Tuning a nanobody against a DUF309 protein

A tryptophan sits on a helix of the DUF309 domain-containing protein from Acidianus, forming a ring-rich patch with a nearby histidine and a leucine. A second tryptophan and several charged side chains complete a varied site, which our 126-residue nanobody approaches with its three binding loops, CDR1 to CDR3. All structures and binding changes here are computed, and none is confirmed by measurement.

Target sequence: MERKIYFYDKEKYFPLIKQFLRERGINVIDVRLCKYMEVDAEGNVEDILGKANFIVDTKNLEEGNFFYLFSEGRFWEAHESLEKIWRTKDGKEKDFQQSLILIATAMLKYCKGEKDIAFKLIMNAREILGKTTNNELLEFLKNIIVQK

Starting nanobody: EVQLLESGGGLVQAGDSLRLSCAASGRTLFTYDVGWFRQAPGKEREFVAAINWIGGSTYYADSVKGRFTISRDNAKNTVYLQMNSLKPEDTAIYYCAAAFDVDVLYPELSGEYAYWGQGTQVTVSS

The predicted pose of the binder on its target:
């Protein structure tokens, strides 16, 4: 079975959905809830949850543009688009990319209502950027959010 | 794909200490929440400890509070379980588990974790 991400309206989410899917033979990697409910799994999720809005093959994620994915509320995919690049960079470029990873992860935690963790992740991103002012970070966030 | 490998188990005497390691490959563990679980012969798997990705929040089962400490080393992509004042009741196979996004309300639920190691045996004799 190939690993895919099934995108549903976020209103289809319910507590313990991971267990519900596992009991029905789906190998669930994760269920993420933000703009969409993302079911990251191996198996025929649509037989259980109905037709997805769209489906993404996880093998193609590394070619996605971080800013596009972020603007679409696809924060895990945005995080993944930078993971490979982060490991191969040094210096300030690595710091900037690592901070973007932290910000995307913070949005996922925020969407789940884990606001204390989201805040800590944002503060870590700011700390990694060192002397970067709050205005520079704010302008980055405005550009990402507004472009959607 | 995250692959987890536990190490550091062994045979020790009651009152001794051990440190278990959970090493990750395939991805960085610093972006994953990690939990430790254990299973004694003939018993159900039980929660031991968990640590958030960010390294700030830790959670412990009541039976190990004050004796066990979970920590992580991002540079080595490894999570540790320091076990002090070991008791015969701590005898079990210890498993590490990971997920990108464990619900902070349910860090003790094994169903929150997607990836599991093979386990390492800890035996505490009297």
């Amino acid at each position: 079975m190939e690993r895919k991400i099934y995108f549903y309206d976020k209103e289809k989410y319910f507590p313990l959905i991971k267990q519900f899917l596992r009991e029905r033979g789906i190998n669930v990697i994760d269920v993420r809830l933000c703009k969409y409910m993302e079911v990251d799994a191996e198996g025929n999720v649509e037989d259980i949850l109905g037709k997805a809005n769209f489906i993404v093959d996880t093998k193609n994620l590394e070619e996605g543009n971080f800013f596009y994915l972020f603007s679409e509320g696809r924060f895990w995919e945005a995080h993944e688009s930078l993971e490979k690049i982060w490991r191969t960079k040094d210096g300030k470029e690595k710091d900037f990319q690592q901070s973007l990873i932290l910000i995307a992860t913070a949005m996922l935690k925020y969407c789940k209502g884990e606001k204390d963790i989201a805040f800590k992740l944002i503060m870590n991103a700011r700390e990694i950027l060192g002397k970067t002012t709050n205005n520079e970070l704010l302008e980055f966030l405005k550009n990402i959010i507004v472009q959607k | 794909e995250v692959q987890l490998l536990e190490s550091g188990g062994g045979l020790v005497q009651a009152g001794d200490s051990l440190r278990l390691s959970c090493a990750a490959s395939g991805r960085t563990l610093f972006t994953y929440d990690v939990g430790w679980f254990r299973q004694a012969p003939g018993k159900e798997r039980e929660f031991v400890a968990a640590i958030n990705w960010i390294g700030g929040s830790t959670y412990y089962a009541d039976s190990v509070k004050g004796r066990f400490t979970i920590s992580r080393d991002n540079a080595k992509n490894t999570v540790y379980l320091q076990m002090n004042s070991l008791k015969p009741e701590d005898t079990a196979i210890y498993y590490c588990a990971a997920a990108f996004d464990v619900d902070v309300l349910y860090p003790e639920l094994s169903g929150e974790y997607a990836y599991w190691g093979q386990g390492t045996q800890v035996t505490v004799s009297s």

Numbering runs sequentially along each chain, without an antibody scheme. Each mutant is made from the working design, the best so far. Substituted residues always belong to the binder, and the partners they touch belong to the target.

We begin in CDR3 with Asp101Pro + Val104Thr + Gly111Asn. Asp101 forms salt bridges with target Lys109 and Lys112, Val104 rests against Glu114, and the Gly111 backbone hydrogen-bonds to Arg22. The mutant is predicted to be strongly affinity-reducing. No reliable binding pose emerges, but losing the charge that pairs with both lysines is a plausible cause.

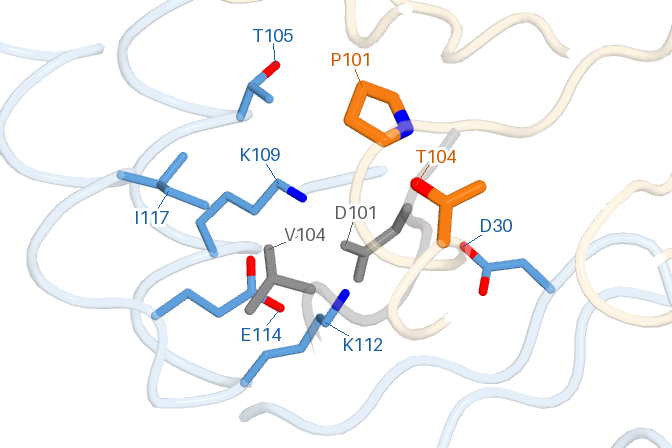
Asp101Pro and Val104Thr near target Lys109, Lys112 and Glu114, with old side chains gray, new ones orange and target residues blue. These views use one predicted model apiece and draw its polar contacts as dashes; the discussion ignores those that don't recur across predictions.

Gly26Ala + Arg27Glu + Phe30Leu changes CDR1, where Gly26 grazes target Arg87, Arg27 pairs with Glu80, and Phe30 lies against Trp86. Predicted affinity stands far below that of the working design. The new contacts are uncertain, though a glutamate facing Glu80 would turn attraction into repulsion.

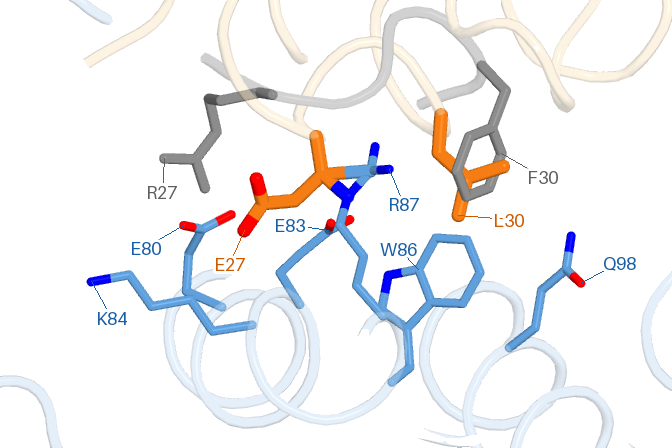
Arg27Glu and Phe30Leu near target Glu80, Glu83 and Trp86.

In Thr28Glu + Phe100Tyr + Asp103Tyr, the original Thr28 leans on target Trp86, Phe100 sits against Trp76, His79 and Leu108, and Asp103 brushes Lys112. Should the binder carry all three, its affinity is expected to fall sharply. The complex cannot be placed with confidence, and the three effects cannot be separated.

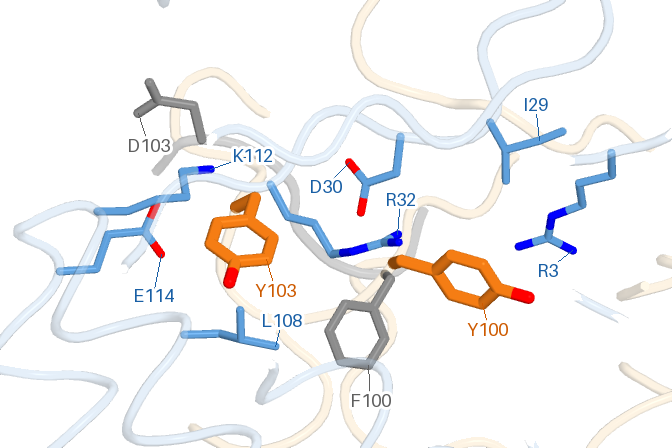
Phe100Tyr and Asp103Tyr overlaid on the earlier pose, near target Arg32, Leu108 and Lys112.

Phe100Val + Tyr115Phe replaces the ring beside target Trp76 and alters a light contact with Arg3 and Ile29. The prediction classes it as strongly affinity-reducing. Its pose is unresolved, but a short, branched valine may be unable to span the patch that phenylalanine covers.

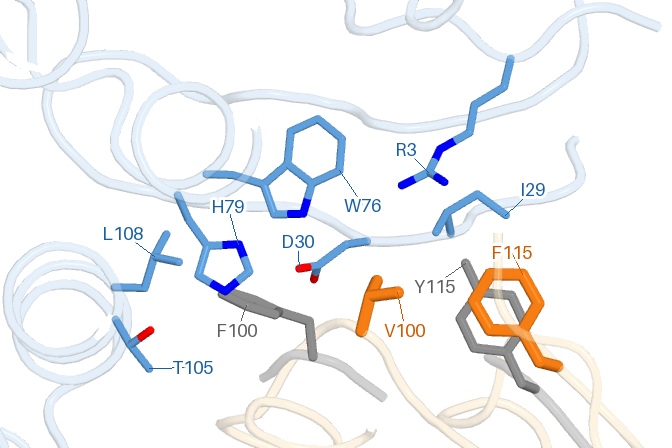
Phe100Val and Tyr115Phe near target Arg3, Ile29, Trp76 and His79.

Arg27Lys + Asn52Glu changes the partner of target Glu80 and a CDR2 residue that skims Ile117. Computed affinity lands well below the working design's, with no dependable geometry. Lysine keeps the charge but lacks arginine's broad hydrogen-bonding tip, while glutamate brings charge toward a nonpolar side chain. Either could be costly.

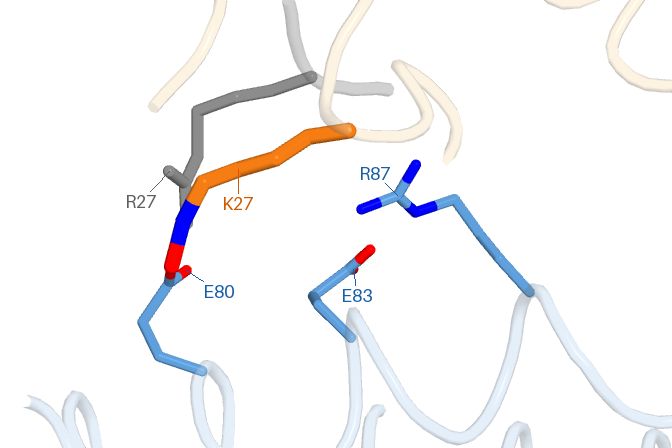
Arg27Lys near target Glu80, Glu83 and Arg87.

Next comes Ser57Glu + Tyr115Gln. Ser57 has no lasting target contact, and Tyr115 only just reaches Arg3 and Ile29. With this pair, affinity is predicted to drop steeply. The pose is uncertain, and such sparse original contacts do not explain the loss.

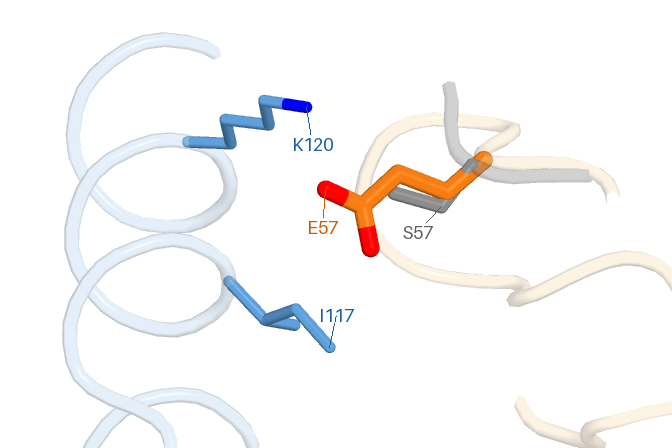
Ser57Glu overlaid on the earlier pose, near target Ile117 and Lys120.

Ile54Leu + Asp103Ser reshapes a side chain nestled against target Lys120 and Leu121 and removes an acid at the edge of Lys112. This mutant is predicted to be affinity-reducing. No clear pose is available, so altered branching and weaker attraction to the lysine both remain possible reasons.

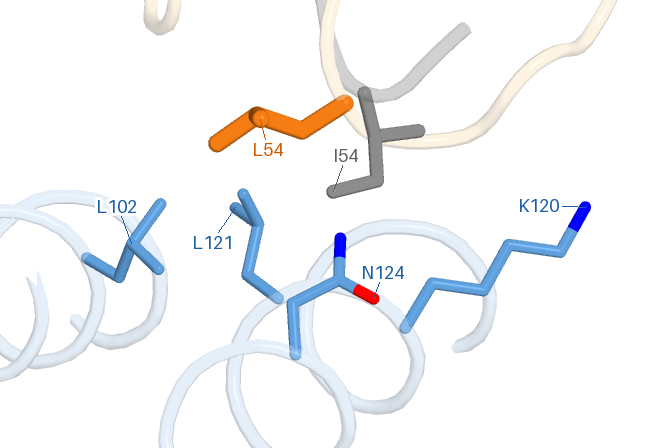
Ile54Leu near target Leu102, Lys120, Leu121 and Asn124.

Phe30Leu + Tyr113Phe changes the ring on target Trp86 and a residue in glancing contact with Arg22. Modelled affinity stands far below that of the working design, without a settled pose. Both mutants containing Phe30Leu have fared badly, which hints that Trp86 prefers an aromatic partner, although neither isolates the substitution.

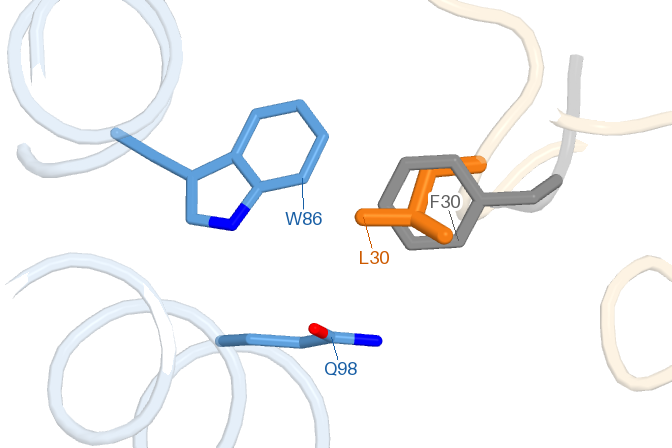
Phe30Leu near target Trp86 and Gln98.

Thr28Val + Phe100Leu involves both target tryptophans, since Thr28 touches Trp86 and Phe100 touches Trp76. Should the binder carry these substitutions, its predicted affinity falls a long way. The new contacts cannot be assigned, but hydrophobic character alone may not replace a flat ring at binder position 100.

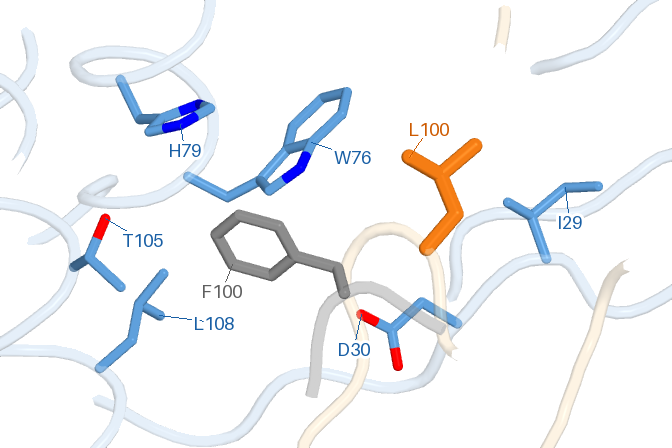
Phe100Leu overlaid on the earlier pose, near target Trp76, His79 and Leu108.

Phe30His + Phe100Gln puts polar side chains in place of the phenyl rings on target Trp86 and Trp76. The computed classification is strongly affinity-reducing. No convincing pose appears, perhaps because polar groups pay to shed water and recover little on these largely nonpolar surfaces.

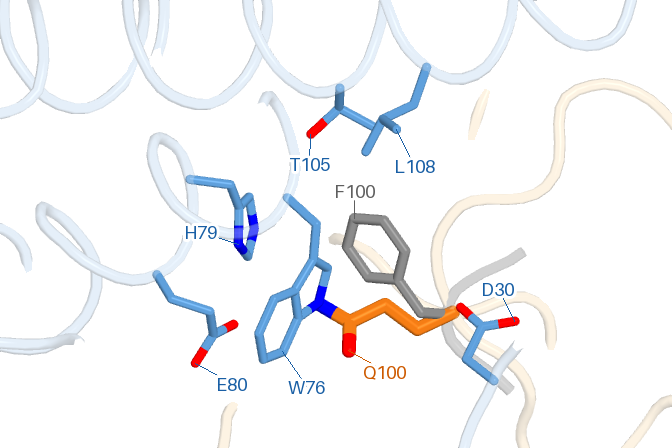
Phe100Gln overlaid on the earlier pose, near target Trp76, His79 and Thr105.

Phe100Tyr + Val104Met adds a hydroxyl to the ring on target Trp76, His79 and Leu108, and lengthens the side chain beside Glu114. Predicted affinity stands above that of the working design, and both substitutions are carried forward. Tyr100 keeps the ring's contacts, reaches target Arg32 and hydrogen-bonds to Thr105. Met104 only grazes Lys112 and Glu114, while binder Glu112 gains packing against target Lys18.

The hydroxyl probably helps by finding a polar partner without sacrificing the ring, though methionine may contribute. The earlier loss with Phe100Tyr now seems more likely to reflect its companions, Thr28Glu and Asp103Tyr.

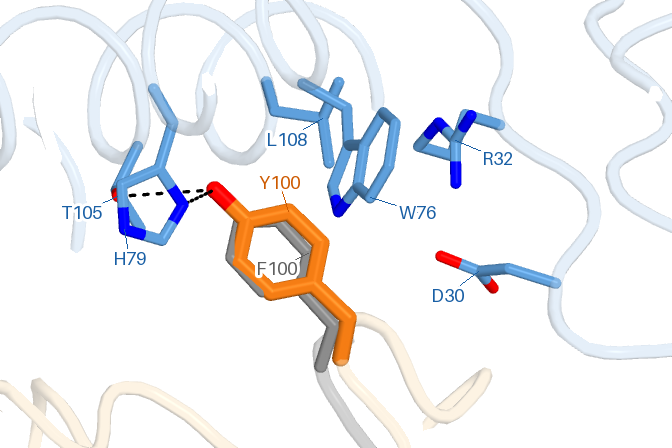
Phe100Tyr near target Arg32, Trp76, His79, Thr105 and Leu108.

Gly55Asp + Ala99Gly alters two small residues: Gly55 lightly meets target Ile117 and Lys120, and Ala99 brushes Lys18. Should the binder carry both, its affinity is expected to fall sharply. The pose is unreliable and the contacts explain little, but removing one glycine and adding another could change the loops' preferred shapes.

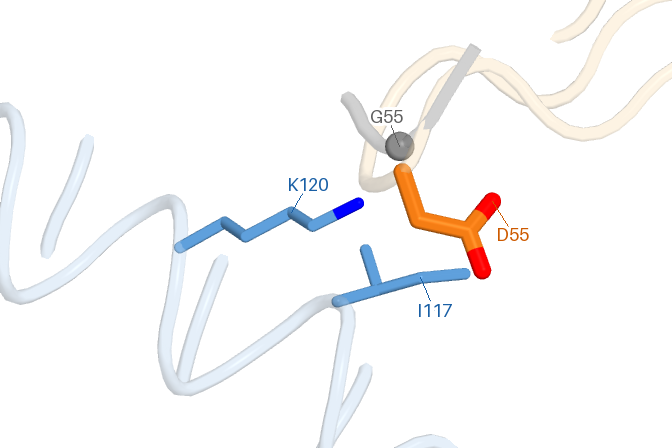
Gly55Asp overlaid on the earlier pose, near target Ile117 and Lys120.

Arg27His + Thr28Tyr + Asn52Phe introduces three rings. In the working design, Arg27 pairs with target Glu80 and lies along Glu83, Thr28 meets Trp86, and Asn52 rests on Ile117. The mutant is predicted to be strongly affinity-reducing, with no well-defined pose. Mostly neutral histidine would likely lose the salt bridge, and the other rings may crowd the interface.

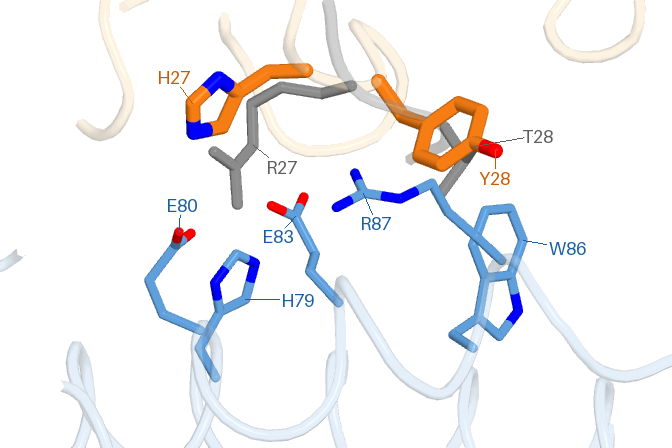
Thr28Tyr and Arg27His near target Glu80, Glu83 and Trp86.

Gly26Tyr + Leu109Tyr + Gly111Thr enlarges three residues. The Gly26 and Gly111 backbones hydrogen-bond to target Arg87 and Arg22 respectively, while Leu109 just reaches Leu16 and Gln19. Computed affinity stands above the working design's, so all three are kept. Tyr109 now packs against Leu16 and Gln19, and Thr111 against Gln19 and Arg22 with its backbone bond intact. Tyr26 loses its bond and merely skims Arg87.

Elsewhere, binder Glu1 gains a salt bridge to target Arg3, and binder Ile54 meets target Asn124. Fuller coverage of the target helix bearing Gln19 and Arg22 is a likely benefit, but no single substitution can take the credit.

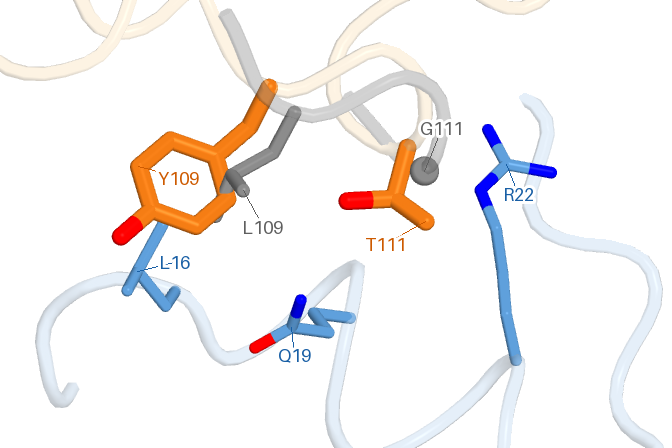
Gly111Thr and Leu109Tyr near target Leu16, Gln19 and Arg22.

In Ser57Met + Tyr100Glu + Tyr113Leu, the existing Ser57 brushes target Lys120, Tyr100 covers the Trp76 patch and bonds to Thr105, and the Tyr113 backbone bonds to Arg22. With these substitutions, affinity is predicted to fall steeply. The resulting pose is uncertain, but exchanging a well-packed ring for a charge is the leading suspect.

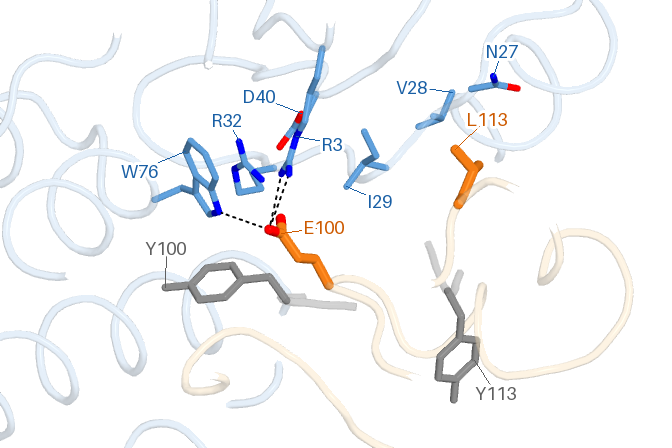
Tyr100Glu and Tyr113Leu near target Ile29, Arg32 and Trp76.

The best design overall carries Gly26Tyr + Phe100Tyr + Val104Met + Leu109Tyr + Gly111Thr. It is predicted to bind far better than the starting nanobody, and its interface is modelled with confidence.

Final sequence: EVQLLESGGGLVQAGDSLRLSCAASYRTLFTYDVGWFRQAPGKEREFVAAINWIGGSTYYADSVKGRFTISRDNAKNTVYLQMNSLKPEDTAIYYCAAAYDVDMLYPEYSTEYAYWGQGTQVTVSS

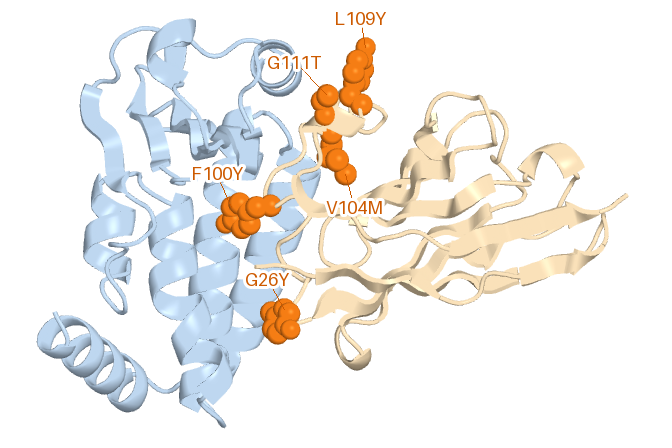
The final complex, with the target pale blue, the binder pale orange and side chains that differ from the start as orange spheres.

What does this target want? The predictions favor an aromatic ring at binder position 100, particularly a tyrosine that covers target Trp76, His79 and Leu108 while bonding to Thr105. They favor keeping binder Thr28 and Phe30 against target Trp86, and the hydrophobic binder residues Trp53 and Ile54 against target Leu121. Matched charges surround this packing: binder Arg27 with target Glu80, binder Asp33 and Asp101 with target Lys109, and binder Glu112 with target Lys18. Near target Gln19 there appears to be room for larger, uncharged side chains, such as binder Tyr109 and Thr111.

The predictions discourage nonaromatic residues at binder position 100, replacing binder Arg27, Thr28, Phe30 or Asp101, and assuming that a conservative swap is harmless. Because every mutant combines substitutions, these preferences are inferences about each position.